# Substitutions in a minibinder against ribosomal protein bS20

The binder covers a largely helical surface of small ribosomal subunit protein bS20 from Thermodesulfobacteriota, where a strip of valine, isoleucine, alanine and phenylalanine side chains is bordered by lysines and arginines. All structures and binding outcomes described here are computed, and none has been measured.

Target sequence: MANHKSALKRARQNDVKRVRNKAAKTRVRSAVKEIRSAVAENQVEKVAQAFPSVVSTIQRTASKGTIHKRNAARKVSRLARQINKATAPR

Starting binder, 83 residues: DEDDEDDEEEILEVAEELYSIMKELLKRVKLNKGDKKILRIAFYQLYEALAAFADYLESGGDEDFKEMRKVAEQFKELAEELQ

Predicted starting complex, target first:
């Protein structure tokens, strides 16, 4: 398990953040917990079936955060990023 | 609306854990072609979301943008390895 460096950083963050009772946080955590359980049981087929749902949950959570906090300033940054997307492989 | 900041920090933690878990799993199991395709697409979608989020963090001066961008690139590499 490759969690040594990340665990140190997360332990610091977890202590501060987890004291606040956050029902919304559990959506992302629950999604990862499901994957963790399937991986621990070597249920590869289950992992492949569940992982896209976990990604969708993360995508929505990340989009909400970026949209809510900086409406005006984000608009300027999004325009610049959209202009640059013509150079990105997609 | 009210907990978006905490969700942002949770995303980095979650993404790093997911990468570690999936990298380890892929080393020890062989995927069939269907599962490989499903995961390849999902990894690339995650890479795109995390990369955009890293840009957002950088614009806000959050030093976690470096780790977010790193984990985004890690998922891009996983997706490319599954082609």
């Amino acid at each position: 398990m490759a969690n040594h460096k990340s665990a140190l950083k997360r332990a610091r963050q977890n202590d501060v953040k987890r004291v606040r009772n956050k029902a919304a946080k559990t959506r992302v955590r629950s999604a990862v917990k499901e994957i963790r359980s399937a991986v621990a049981e070597n249920q590869v087929e289950k992992v492949a079936q569940a992982f896209p749902s976990v990604v969708s949950t993360i995508q929505r959570t990340a989009s909400k955060g970026t949209i809510h906090k900086r409406n005006a300033a984000r608009k300027v940054s999004r325009l610049a990023r959209q202009i640059n997307k013509a150079t990105a492989p997609r | 609306d009210e907990d978006d900041e905490d969700d942002e920090e949770e995303i980095l933690e979650v993404a790093e854990e997911l990468y570690s878990i999936m990298k380890e799993l892929l080393k020890r199991v062989k995927l069939n072609k269907g599962d490989k395709k499903i995961l390849r697409i999902a990894f690339y979608q995650l890479y795109e979301a995390l990369a955009a989020f890293a840009d957002y963090l950088e614009s806000g001066g959050d030093e976690d943008f470096k780790e977010m961008r790193k984990v985004a690139e890690q998922f891009k590499e996983l997706a490319e390895e599954l082609q």

The starting binder lays helices 1 and 2 along the nonpolar strip, with its acidic N-terminus near basic target residues. Each design is made from, and compared with, the best so far, called the incumbent. Substitutions carry forward only when a design becomes the incumbent.

## Design 1: E5L + L12I

In binder helix 1, Glu5 forms a salt bridge with target Lys69, while Leu12 has no persistent contact. Computed binding is about unchanged. Leu5 only grazes Lys69 and Ile12 finds no partner. The pose shifts, and new contacts elsewhere may offset the lost charge pair.

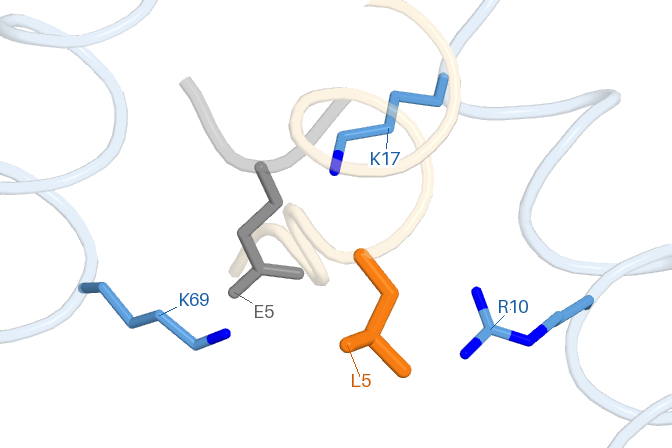
E5L near target Arg10, Lys17 and Lys69, with the old binder overlaid on the new pose (old side chain gray, new one orange, target residues blue). The close-ups each come from a single predicted structure, whose polar contacts are dashed; the text goes by what most predictions agree on, which may be fewer bonds.

## Design 2: E9D + Y56W

Binder Glu9 in helix 1 brushes target Gln13, and Tyr56 in helix 2 rests against target Thr66 and Arg74. The predicted effect is neutral. In a shifted pose, Asp9 has no lasting contact and Trp56 lies against target Gly65, Thr66 and Lys69, apparently trading one aromatic fit for a comparable one.

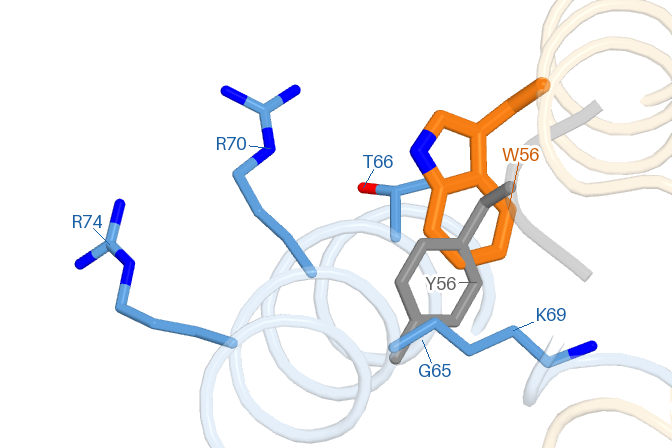
Y56W with target Gly65, Thr66, Lys69 and Arg74.

## Design 3: D7M + Y56R

Asp7 in binder helix 1 touches target Thr61, and binder Tyr56 meets target Thr66 and Arg74. The pair is predicted to strengthen binding, and this design becomes the incumbent. The pose shifts, with Met7 against target Lys25 and Thr61. Arg56 touches target Ile67 and hydrogen-bonds to the backbone of Ala62 and Gly65. Arginine plausibly suits the carbonyls exposed where this target helix ends, while methionine adds nonpolar surface, but their contributions cannot be separated.

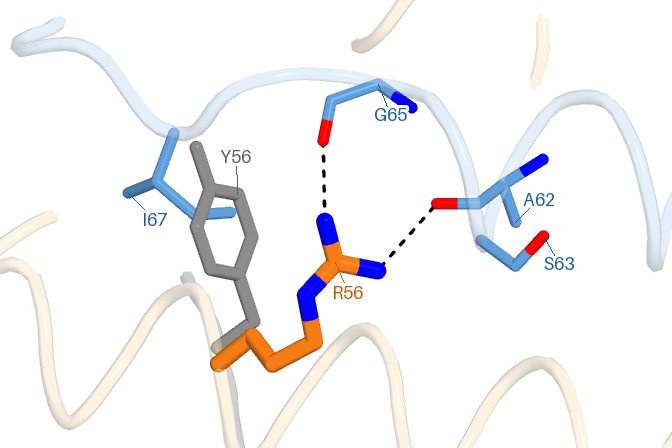
Y56R with target Ala62, Ser63, Gly65 and Ile67, the old binder overlaid on the new pose.

## Design 4: E9Y + E13Y

In the incumbent's helix 1, Glu9 and Glu13 pair with target Arg81, and Glu9 also touches target Arg78. Affinity is expected to stay about level. Tyr9 skims target Lys75 and Arg78, and Tyr13 has no stable partner, suggesting that these salt bridges contribute little.

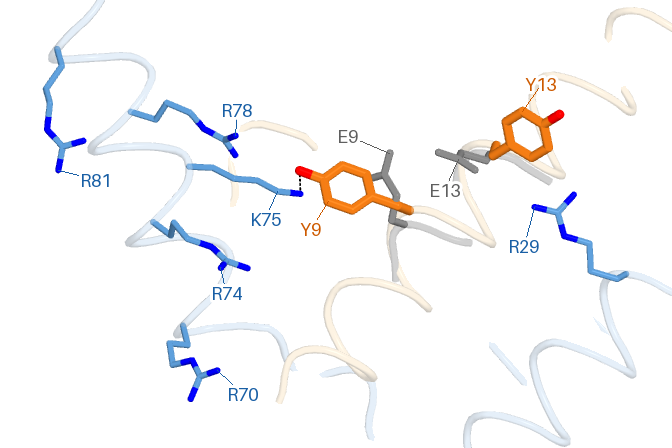
E9Y + E13Y with target Lys75, Arg78 and Arg81.

## Design 5: L12E + R28I

Binder Leu12 grazes target Arg78. Arg28, at the end of binder helix 1, hydrogen-bonds to target Asn42 and the backbone of Val39. Computed binding goes down. Glu12 gains a salt bridge with Arg78, but Ile28 loses touch with the target. Isoleucine's side chain cannot donate hydrogen bonds, a likely cause, although a cost from Glu12 is not excluded.

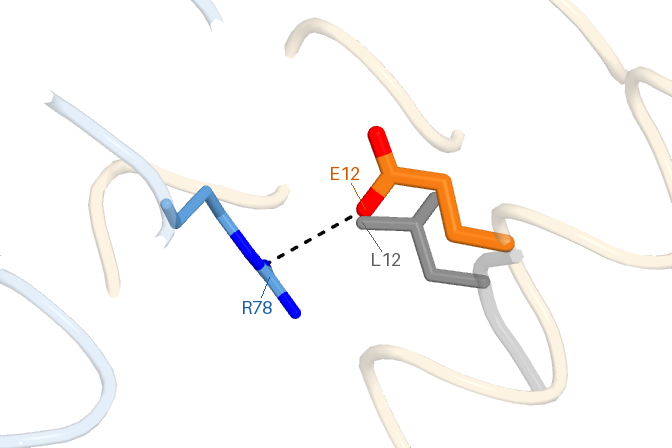
L12E with target Arg78.

## Design 6: E8Q + E17A

Glu8 and Glu17 of binder helix 1 form salt bridges with target Arg74 and Arg36, respectively. Removing both charges has little predicted effect. Gln8 brushes target Ile67, and Ala17 scarcely reaches Arg36. New polar contacts at the binder's N-terminus may compensate.

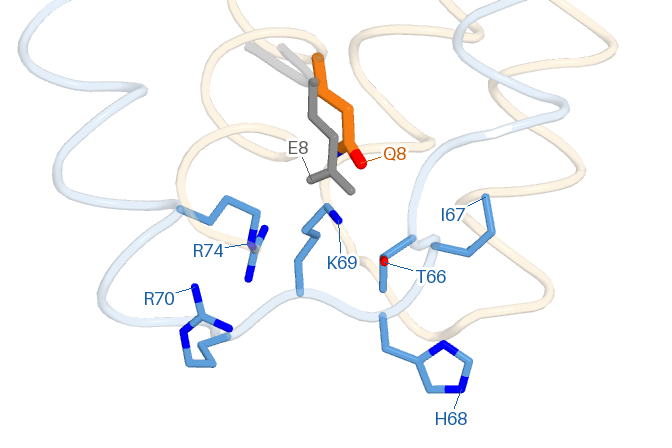
E8Q with target Ile67, Arg74 and neighboring residues.

## Design 7: D4T + D35S

Asp4 in binder helix 1 pairs with target Lys17, hydrogen-bonds to Asn21 and touches His68. Asp35 in binder helix 2 sits against target Ala48. Modelled binding holds roughly steady. Thr4 keeps no regular contact and Ser35 only skims target Glu45 and Ala48, so neither aspartate appears essential.

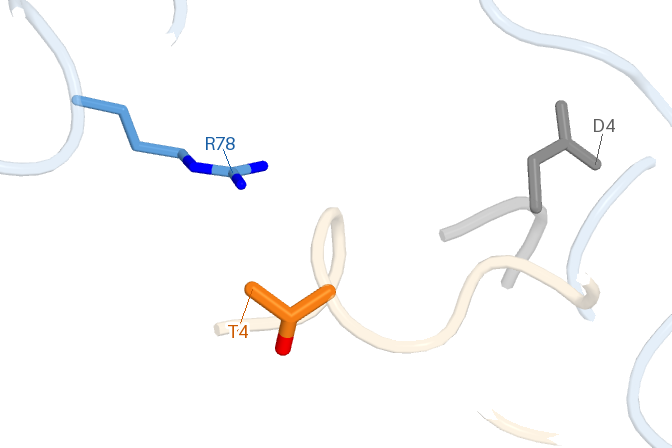
D4T with target Arg78, the old binder overlaid on the new pose.

## Design 8: F43D + R56L

In binder helix 2, Phe43 packs against target Phe51, while Arg56 bonds to the target backbone at Ala62 and Gly65. The predicted effect is strongly negative. No reliable bound arrangement emerges, so new contacts cannot be assigned. Aspartate would put a charge against the nonpolar strip and leucine would forfeit the hydrogen bonds; either or both could be responsible.

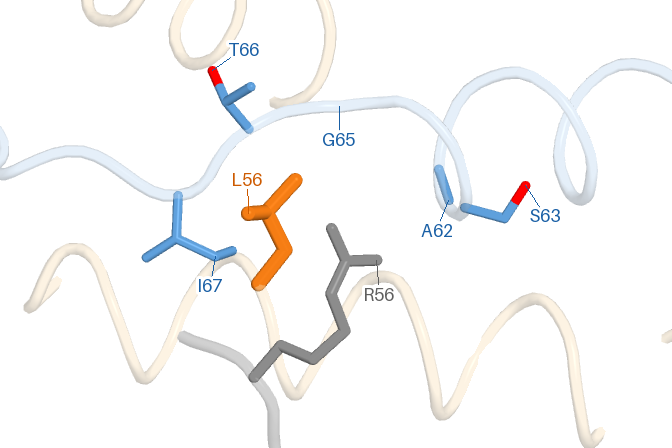
R56L overlaid on the earlier design's pose, with target Ala62, Gly65 and Ile67.

## Design 9: D6L + R56A

Asp6 in binder helix 1 lightly touches target Lys25, and binder Arg56 engages target Ala62, Gly65 and Ile67. These substitutions are expected to reduce affinity. The pose moves, leaving Leu6 on target Thr61 and Ala56 on target Thr66, while binder Met7 loses Lys25. The missing arginine hydrogen bonds are a plausible cause, though Leu6 may contribute.

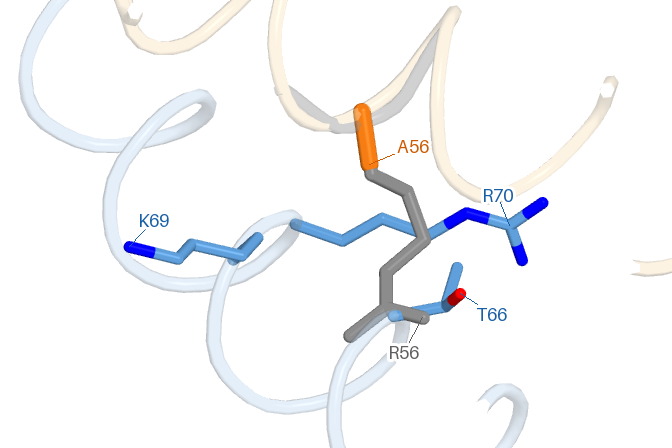
R56A with target Thr66, Lys69 and Arg70, the old binder overlaid on the new pose.

## Design 10: D6E + L57Y

Binder Asp6 grazes target Lys25, and Leu57 in helix 2 rests on target Ile67. Computed binding hardly moves. The longer Glu6 forms a salt bridge with Lys25, while Tyr57 keeps Ile67 and hydrogen-bonds to the backbone of target Thr66. These polar gains may only repay the cost of displacing water.

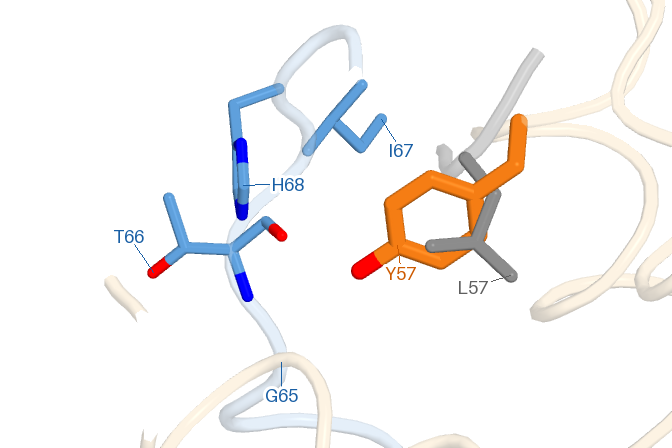
L57Y with target Gly65, Thr66, Ile67 and His68.

## Design 11: E10F + Q45A

Glu10 in binder helix 1 lies along target Arg29 and pairs with its charge. Gln45 in binder helix 2 brushes target Val55 and Gln59. Computed binding goes up, making this the incumbent. Phe10 packs against target Lys25, Val28 and Arg29, while Ala45 just reaches Val55. The ring probably benefits from a nonpolar patch formed by the valine and the aliphatic stems of the basic residues, although Q45A may share the credit.

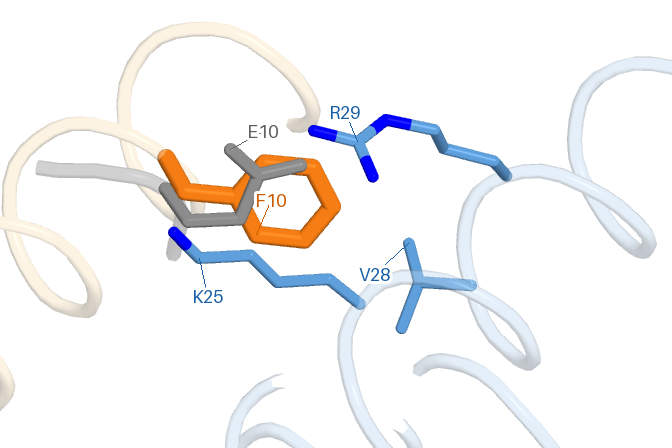
E10F with target Lys25, Val28 and Arg29.

## Design 12: F10Y + E13R

Binder Phe10 covers target Lys25, Val28 and Arg29, whereas binder Glu13 now has no regular partner. The combination is predicted to weaken binding. Tyr10 hydrogen-bonds to the backbone of Lys25 and Arg29, and Arg13 remains unengaged. The pose shifts, separating binder Ile11 from target Ile58. Accommodating the hydroxyl may disturb the packing, or the added positive charge may be unfavorable near this basic target.

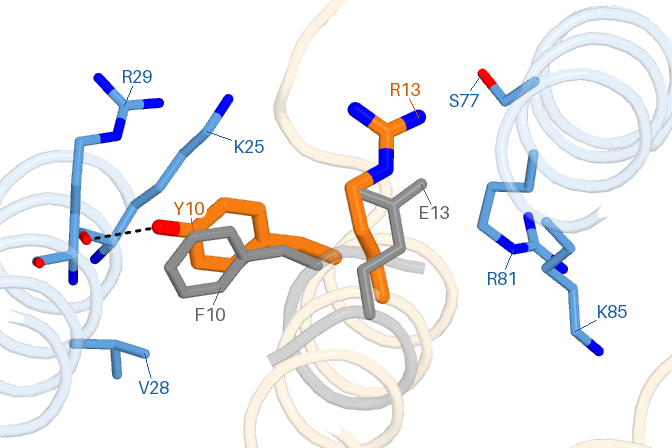
F10Y + E13R with target Lys25, Val28, Arg29 and Arg81.

## Design 13: D6N + E63D

Binder Asp6 now forms a salt bridge with target Lys25, and Glu63 in binder helix 3 skims target Lys75. No appreciable change in affinity is predicted. Asn6 only grazes Lys25, and Asp63 has no lasting contact. Binder Arg56 gains a hydrogen bond to the backbone of target Lys64, possibly balancing the loss.

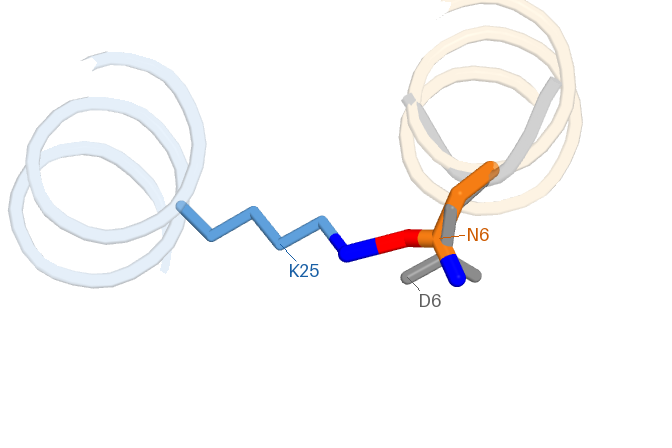
D6N with target Lys25, the old binder overlaid on the new pose.

## Design 14: M7F + R56F

Binder Met7 lies against target Asn21, Lys25 and Thr61. Binder Arg56 touches target Ala62 and Ser63, bonding to the Ala62 backbone. Here the predicted effect is negative. In a shifted pose, Phe7 keeps Asn21 and Thr61 but loses Lys25, and Phe56 rests on target Thr66. Loss of backbone hydrogen bonding again fits the result, though the stiffer side chain at position 7 could also matter.

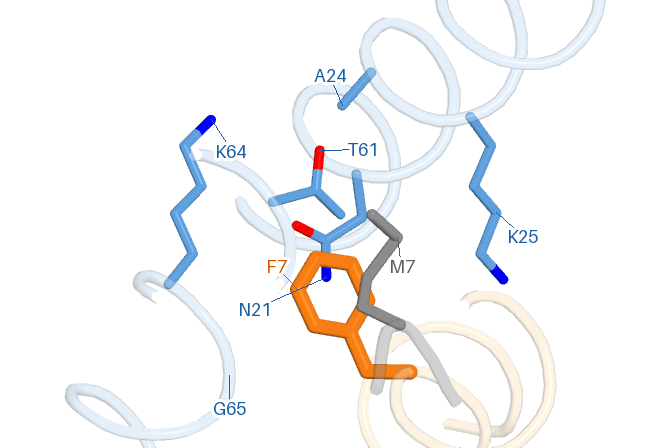
M7F with target Asn21, Ala24, Lys25 and Thr61.

## Design 15: E8K + L57W

Neither Glu8 nor Leu57 of the binder maintains a target contact in the incumbent. Computed binding stays much the same. Lys8 and Trp57 are likewise unengaged, which probably explains why a charge reversal and a bulky ring are tolerated.

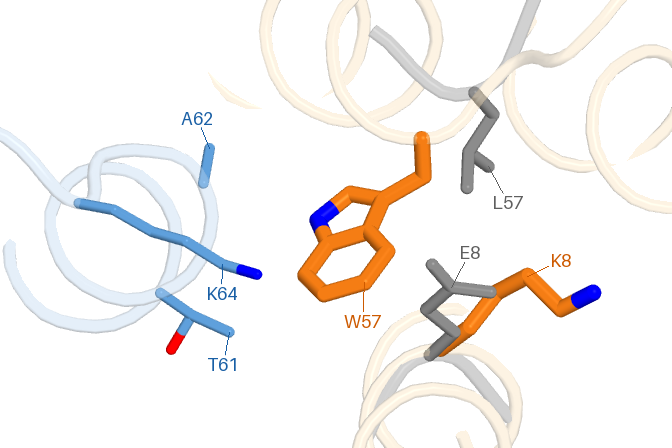
E8K + L57W with target Thr61, Ala62 and Lys64, the old binder overlaid on the new pose.

## Design 16: D1S + I21L

The binder's N-terminal Asp1 pairs with target Lys17 and makes a backbone hydrogen bond to target His68. Ile21 in binder helix 1 sits against target Arg36 and Val39. The substitutions are expected to enhance affinity, and both are kept. Ser1 only brushes Lys17, and Leu21 has the same partners as isoleucine. The contacts do not explain the gain; leucine's greater helix propensity is one possibility.

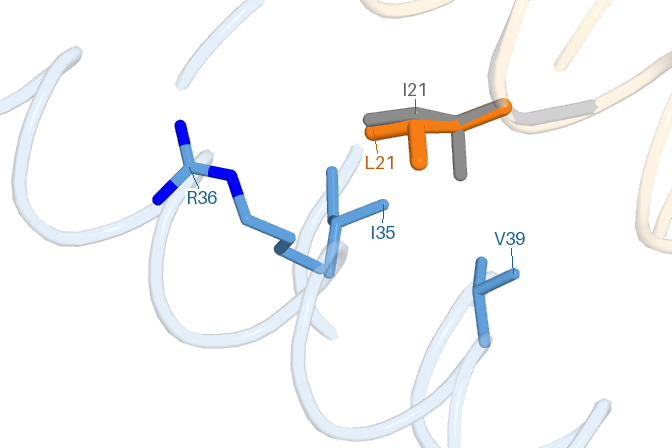
I21L with target Ile35, Arg36 and Val39, the old binder overlaid on the new pose.

## D1S + D7M + E10F + I21L + Q45A + Y56R

Design 16 is the best overall, combining its own substitutions with those of designs 3 and 11. Its predicted binding is far better than that of the starting binder, and its interface is modelled with confidence.

Final binder: SEDDEDMEEFILEVAEELYSLMKELLKRVKLNKGDKKILRIAFYALYEALAAFADRLESGGDEDFKEMRKVAEQFKELAEELQ

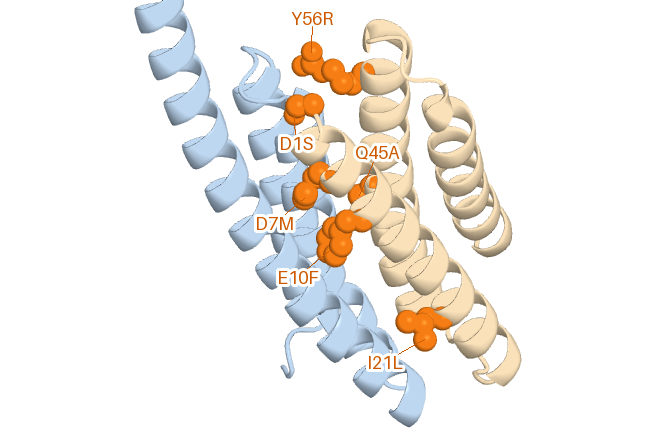
The whole final complex, with the target pale blue, the binder pale orange and side chains that differ from the start as orange spheres.

## What the predictions favor

The modelled interface rests on nonpolar side chains from two binder helices. In helix 1, Ile11, Val14, Leu18, Leu21, Met22 and Leu25 cover target Val28, Ile35, Val39, Val44, Val47, Phe51 and Ile58. In helix 2, Ala42, Phe43 and Leu46 gather around target Phe51, while binder Ala49, Leu50 and Phe53 meet target Ile58. Most of these positions are never varied, so their role is inferred from contacts.

Around this core, the predictions favor a flexible nonpolar methionine at binder position 7, phenylalanine at 10 against target Lys25, Val28 and Arg29, leucine at 21 and a small alanine at 45. They also favor arginines at binder positions 28 and 56, long hydrogen-bond donors that reach the target backbone at Val39 and Ala62. Each preference comes from paired substitutions, so individual credit remains uncertain.

The predictions argue against a charge at binder position 43, nonpolar replacements for either arginine, and tyrosine at 10 combined with arginine at 13. Peripheral salt bridges often come and go with little computed effect. Despite its many positive charges, this target appears to favor nonpolar packing flanked by hydrogen bonds to its backbone over additional charge pairs.